# Side-chain changes in a minibinder against an archaeal peroxiredoxin

The target was a peroxiredoxin from Archaea.

Target sequence: MINMSKTMSIVLASGTIDKIAAAGVITSGAVANGVDVNIFVTFWALMKFRKHDDTVNKLSYDGSEISSFVMKKMAEKHIQSGIEMIRNAKEVGNVHVYGCALMADVMDIKKDDLDPIIEDIIGVGEFVSMTEESYTTIFI

Starting minibinder: QPVPPVFRLLARLAGRQLRAFLRDPSDRERAERLKRILRRGAEALSRRGFPELARYFRRLLREVEAQ

Folding the sequences together gives this model.
């Protein structure tokens, strides 16, 4: 299937359940196909990667009219969170997750405040440099 | 508890990945990556209580290792 290692870069900026799940599904698909993944977690998504996140979990605006129904169905079906999907993918493949330094500074977030899956807090310049080696970059 | 997506996708693709390796076994980097993914996947599936799928991954791993 793959002759050489390819890398997908993902910028995860949205903190809604559906957007984080999209990152999880895409990361899972990449790993299953032998693709390495770098994830840059920024803006509202970074808030959701905190160990002690007490902010409300919502679906994106597109799902707002049926959000109670969707949330109920996800609970009934035991749908795994996008963060857990990424964690499971990292157990199998080469997945690296980074926190955005600017957003961390704005919100006074330290590395120790974040889920251990975040391996480092880096600047956007460093992340953009990583994308030079990526065959694709996806913004969520 | 549903099987996490990465394991479902890998199980679905595993036969095709093995056949692709067998058609070009000189690509040892692909072989090593496939072995690593299958080994890690089987271990994780065992910890999560999916022993039948873990056994399937181990069977595929042995096939790659035999080449």

All structures and effects on binding described here were computed rather than measured.

## F7H

Carrying F7H, the binder was predicted to bind less well than the starting design. F7, in the binder's first helix, had rested against target V92, and with histidine there the binder could not be placed reliably. Histidine is smaller and more polar than phenylalanine, so it probably made a poorer partner for valine's methyl groups. F7 stayed.

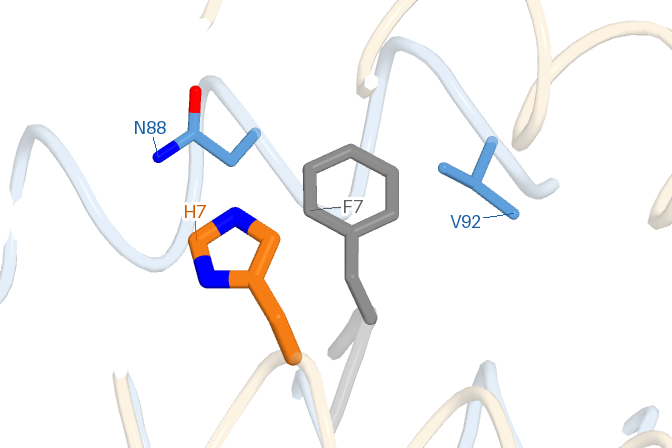
F7H laid onto the earlier design's pose, with the old side chain in gray, the new one in orange, and target N88 and V92 in blue. Throughout, dashed lines are the polar contacts of just the one model drawn; the description keeps to bonds found in a majority of the models.

## P5K

Our calculations indicated that P5K was roughly neutral toward complex formation. At the start of the first helix, proline had touched target M85, while lysine lay against target S28. Binder A44 also picked up a contact with target E91. The gains and the loss may have balanced out, and the change was not kept.

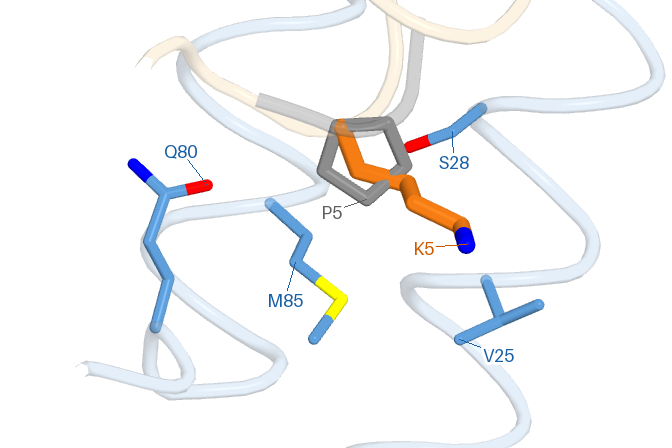
P5K with target V25, S28, Q80 and M85.

## F7W

What F7W did to predicted binding was weaken it. Phenylalanine's contact with target V92 gave way to a complex too uncertain to interpret. Tryptophan is also aromatic, but its double ring may have been too bulky for this spot. The starting design remained the best so far.

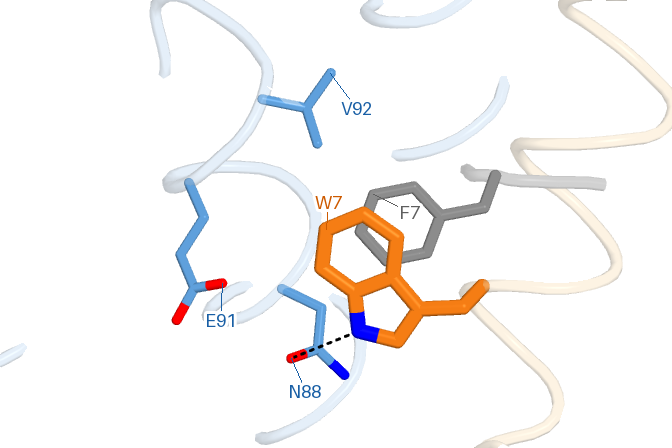
F7W with target N88, E91 and V92.

## R48H

With R48H, the binder improved on the starting design in predicted binding. In the second helix, arginine had formed a hydrogen bond to target N88 and a salt bridge with target E91. Histidine replaced these with a hydrogen bond to E91. Elsewhere, binder A44 came against E91, and binder V6 lost its contact with target V92.

The shorter side chain may have let the helix settle more comfortably beside E91, even at the cost of a salt bridge. R48H was carried forward.

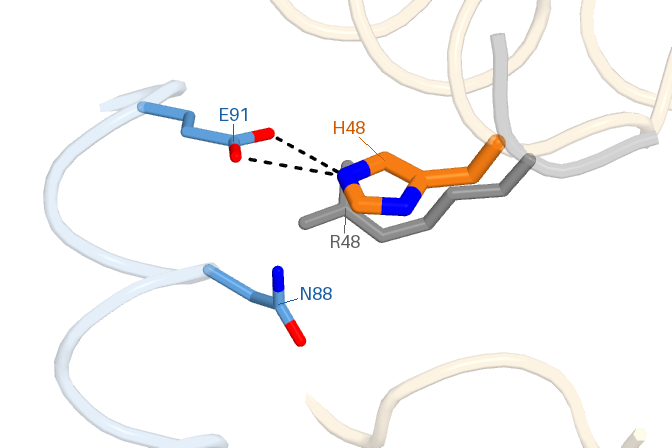
R48H with target N88 and E91.

## E29D

The calculations showed E29D neither favoring nor disfavoring the complex to any clear degree. Glutamate in the second helix had only grazed target M4, and aspartate similarly brushed target M1 and I2. Shortening a peripheral side chain while preserving its charge probably disturbed little. E29 was retained.

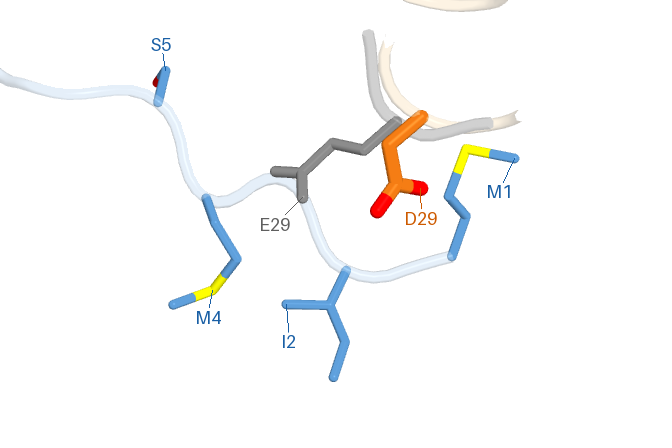
E29D with target M1, I2, M4 and S5.

## I37E

The computed effect of I37E was to weaken binding. Both isoleucine and glutamate reached from the second helix to target V92, so the contact survived while its chemistry changed. A carboxylate is costly to draw out of water, and valine's side chain offers no polar partner in return, which could account for the decline. The change was dropped.

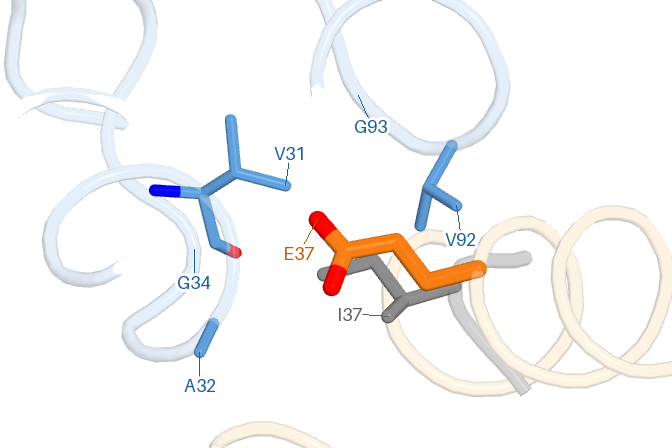
I37E with target V31, A32, G34, V92 and G93.

## P4L

Carrying P4L, the binder fell far below the best design so far in predicted binding. P4, in the loop leading into the first helix, had sat against target N88, whereas the leucine variant had no dependable binding arrangement. Proline's ring restricts the backbone, and that stiffness may have held the loop in a shape suited to the target. P4 stayed.

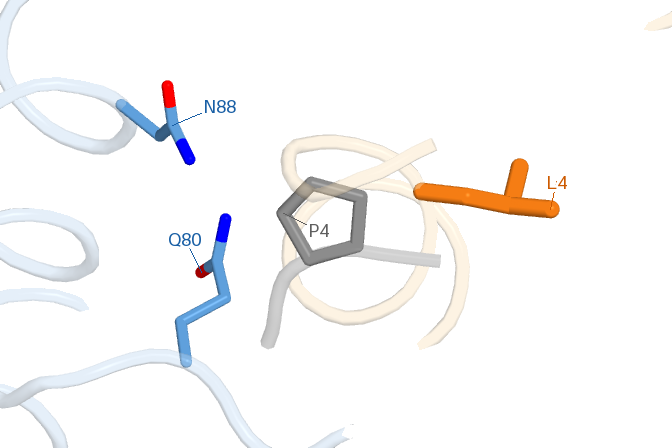
P4L with target Q80 and N88.

## P5L

Our calculations indicated that P5L favored complex formation. Where proline had met target M85, leucine nestled against V25 and S28 on a target helix. Lysine had also reached S28 without a benefit, which suggests that leucine's branched, nonpolar tip and its contact with V25 made the difference. The best design so far became P5L+R48H.

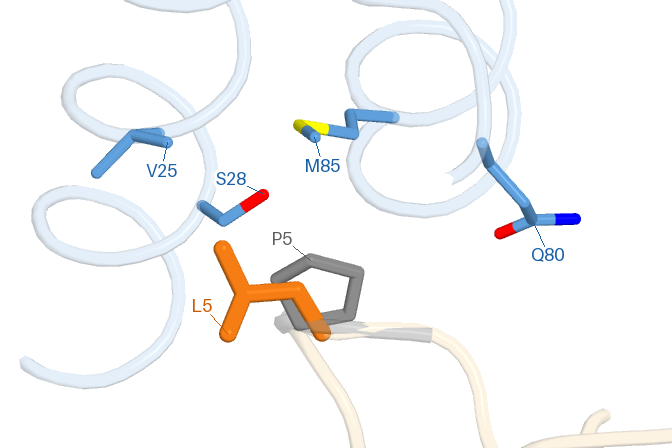
P5L with target V25, S28, Q80 and M85.

## R40H

What R40H did to modelled binding was weaken it. From the second helix, arginine had hydrogen-bonded to the backbone of target K90, E91 and V92 while lying against V92. Histidine only skimmed V92, and the hydrogen bond from binder Q17 to the backbone of target A32 also disappeared.

The end of a helix exposes carbonyl oxygens that suit arginine. Histidine was probably too short to reach them and too polar to compensate through packing. R40 was retained.

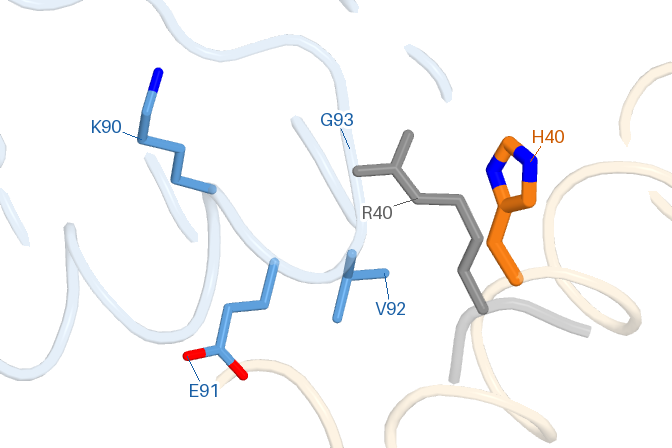
R40H with target K90, E91, V92 and G93.

## F7Y

With F7Y, the binder was expected to bind about as well as the best design so far. Tyrosine preserved the ring's contact with target V92 and added a hydrogen bond to target E91. Binder V6 regained V92 and binder R33 met target G34, but binder R40 lost its hydrogen bond to the V92 backbone.

Unlike histidine or tryptophan, tyrosine closely matches phenylalanine's shape, which likely explains why it was tolerated. The added contacts brought no net gain, and the change was not adopted.

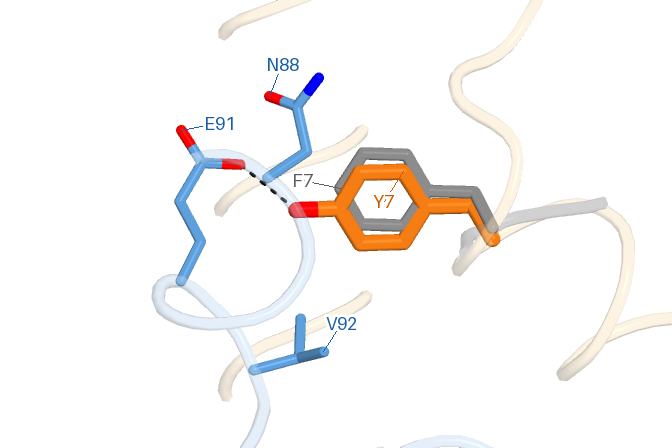
F7Y with target N88, E91 and V92.

## I37W

In our calculations, I37W strongly disfavored complex formation. In the best design so far, isoleucine lay just within reach of target V31, G34 and V92. Tryptophan leaned on target I2 instead, and the hydrogen bonds from binder Q17 to the target A32 backbone and from binder H48 to target E91 were lost. The large ring probably did not fit isoleucine's space and pushed the surfaces out of alignment. I37 stayed.

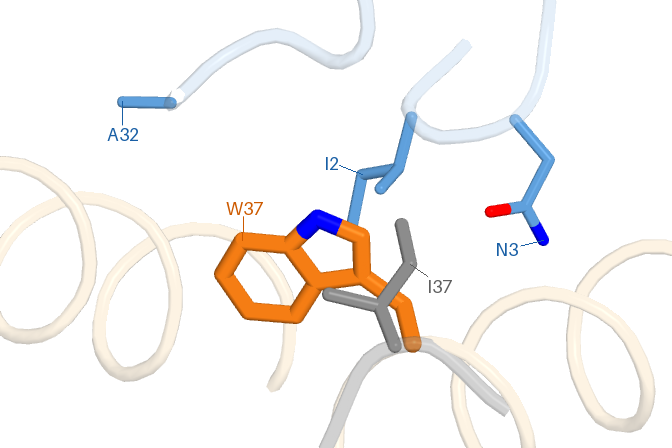
I37W with target I2, N3 and A32, the old binder laid onto the new pose.

## F7R

The predicted effect of F7R was to weaken binding sharply. With arginine replacing the ring that had covered target V92, no trustworthy placement of the binder emerged. A flexible, charged side chain was presumably a poor substitute at a site that had tolerated only phenylalanine and tyrosine among the residues tried. The change was discarded.

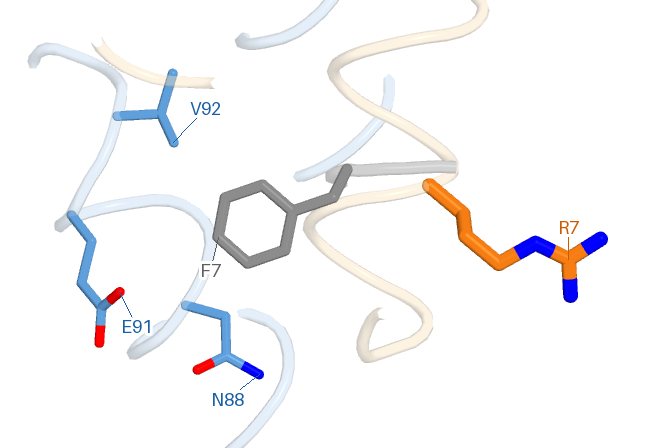
F7R laid onto the earlier design's pose, with target N88, E91 and V92.

## R30K

Carrying R30K, the binder was essentially unchanged in computed binding. This second-helix arginine had made no consistent contact with the target, and lysine only brushed target N3. Exchanging one positive side chain for another at the rim probably mattered little, and R30 remained.

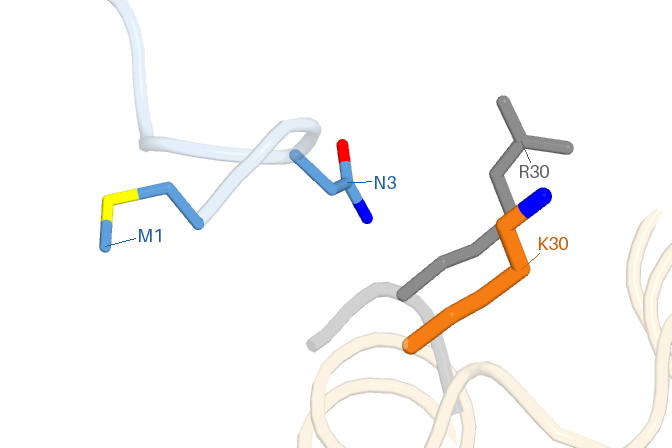
R30K with target M1 and N3.

## G41A

Our calculations indicated that G41A promoted complex formation. Glycine had hardly reached target V92 from the second helix, while alanine's methyl group fitted against it. Binder H48 also gained close contact with target E91. Alanine may have filled a small gap, and because it favors helices more than glycine does, it may also have steadied the binder. The best design so far became P5L+G41A+R48H.

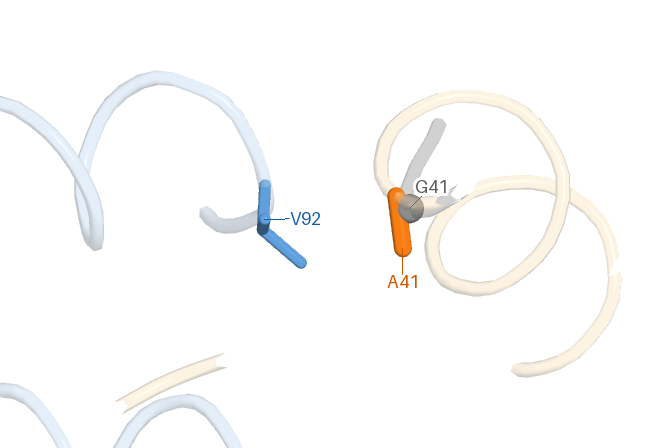
G41A with target V92.

## L38Y

What L38Y did to predicted binding was strengthen it. Neither leucine nor tyrosine at this second-helix position consistently touched the target, and binder A41 actually eased away from target V92. The contacts did not explain the gain, though a shift in how the binder's own helices fitted together is one possibility. L38Y was carried forward with P5L+G41A+R48H.

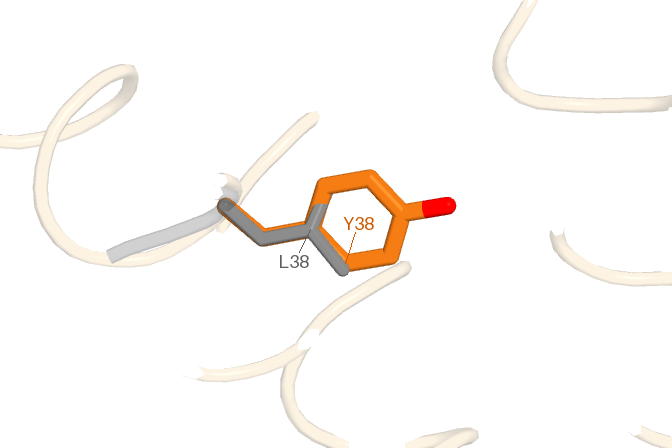
L38Y, with no target residue near enough to be drawn.

## A41D

With A41D, the binder's modelled binding was impaired relative to the best design so far. Alanine had lightly touched target V92, but the aspartate variant docked differently. D41 lay against target G123 and G125 and hydrogen-bonded to the backbone of target G125 and E126, close to E126's own negative charge.

A charge beside V92 may have made the original arrangement unfavorable, while the alternative likely carried some repulsion. A41 was retained.

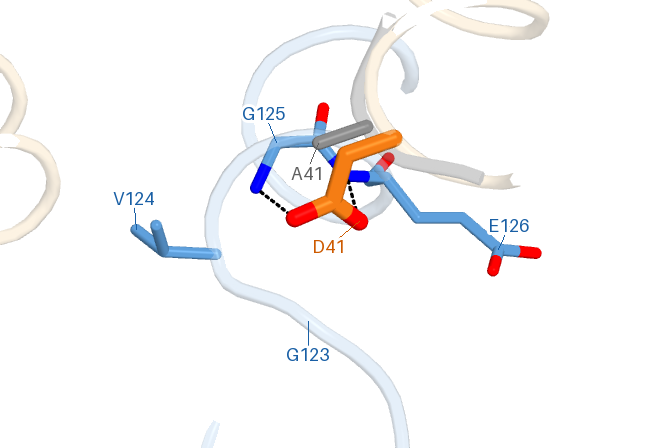
A41D with target G123, V124, G125 and E126, the old binder laid onto the new pose.

## R40L

The calculations found R40L about neutral toward complex formation. In the best design so far, arginine rested on target V92 without its earlier backbone hydrogen bonds, and leucine made the same contact. Nonpolar packing apparently sufficed here, something histidine had scarcely supplied, although that change was tried in an earlier design. R40L was not kept.

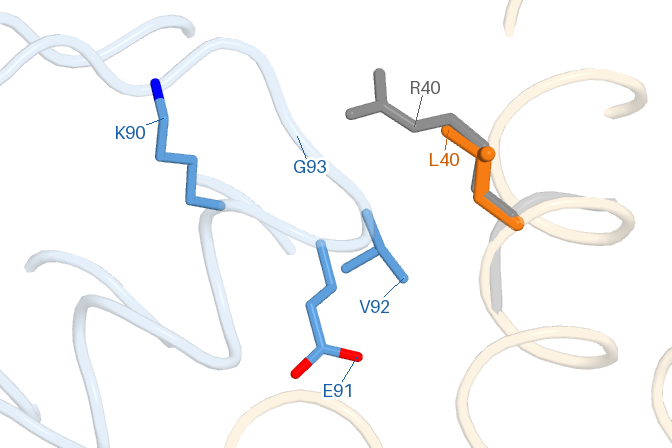
R40L with target K90, E91, V92 and G93.

## P2H

P2H left predicted binding much as it was. In the binder's opening loop, proline and histidine both lay against target H78. This position near the chain's end may simply have had room for either ring. P2 stayed.

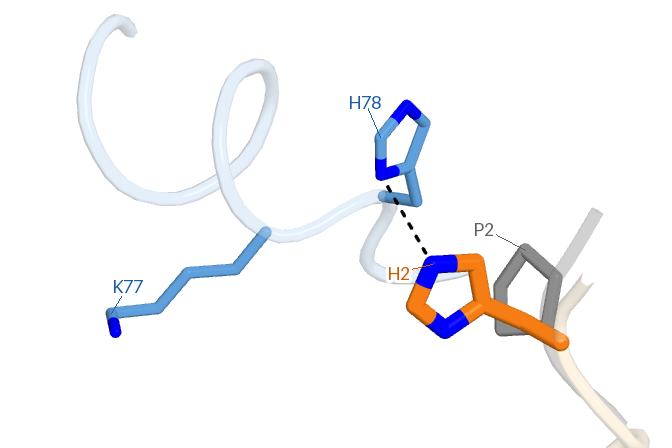
P2H with target K77 and H78.

## P5L+L38Y+G41A+R48H

The best design overall carried P5L+L38Y+G41A+R48H. It ranked far above the starting design in predicted binding, and its interface was modelled with confidence.

Final sequence: QPVPLVFRLLARLAGRQLRAFLRDPSDRERAERLKRIYRRAAEALSRHGFPELARYFRRLLREVEAQ

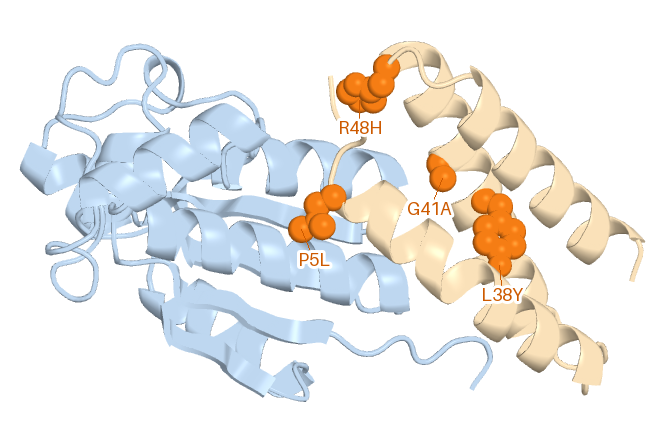
The whole final complex, with the target in pale blue, the binder in pale orange, and side chains that differ from the start as orange spheres.

## What this target wants from a binder

The predictions favored a mostly nonpolar face against the target's helices. On the binder's first helix, L5 covered target V25 and S28, V6 met target S28, V31, N88 and A89, L9 lay on target S28, and L10 and L13 shared target A32. Hydrogen bonds ran from binder Q17 to the A32 backbone and from the binder's L5 backbone to target Q80. Proline was strongly preferred over leucine at binder position 4, yet leucine won next door at position 5.

Around target V92, both size and polarity appeared to matter. The favored binder residues were phenylalanine or tyrosine at 7, isoleucine at 37, arginine or leucine at 40, and alanine at 41. Target E91 was served by a salt bridge from binder R47, a hydrogen bond from H48, and packing from the small A44. Away from the contact surface, tyrosine was favored at binder position 38 for unclear reasons, while the changes tried at 2, 29 and 30 made little difference.

The predictions argued against introducing charge at binder positions 7, 37 or 41, tryptophan at 7 or 37, and histidine at 7 or 40. They favored covering target V92 with snug, largely nonpolar groups and placing polar ones where the target offered them a partner.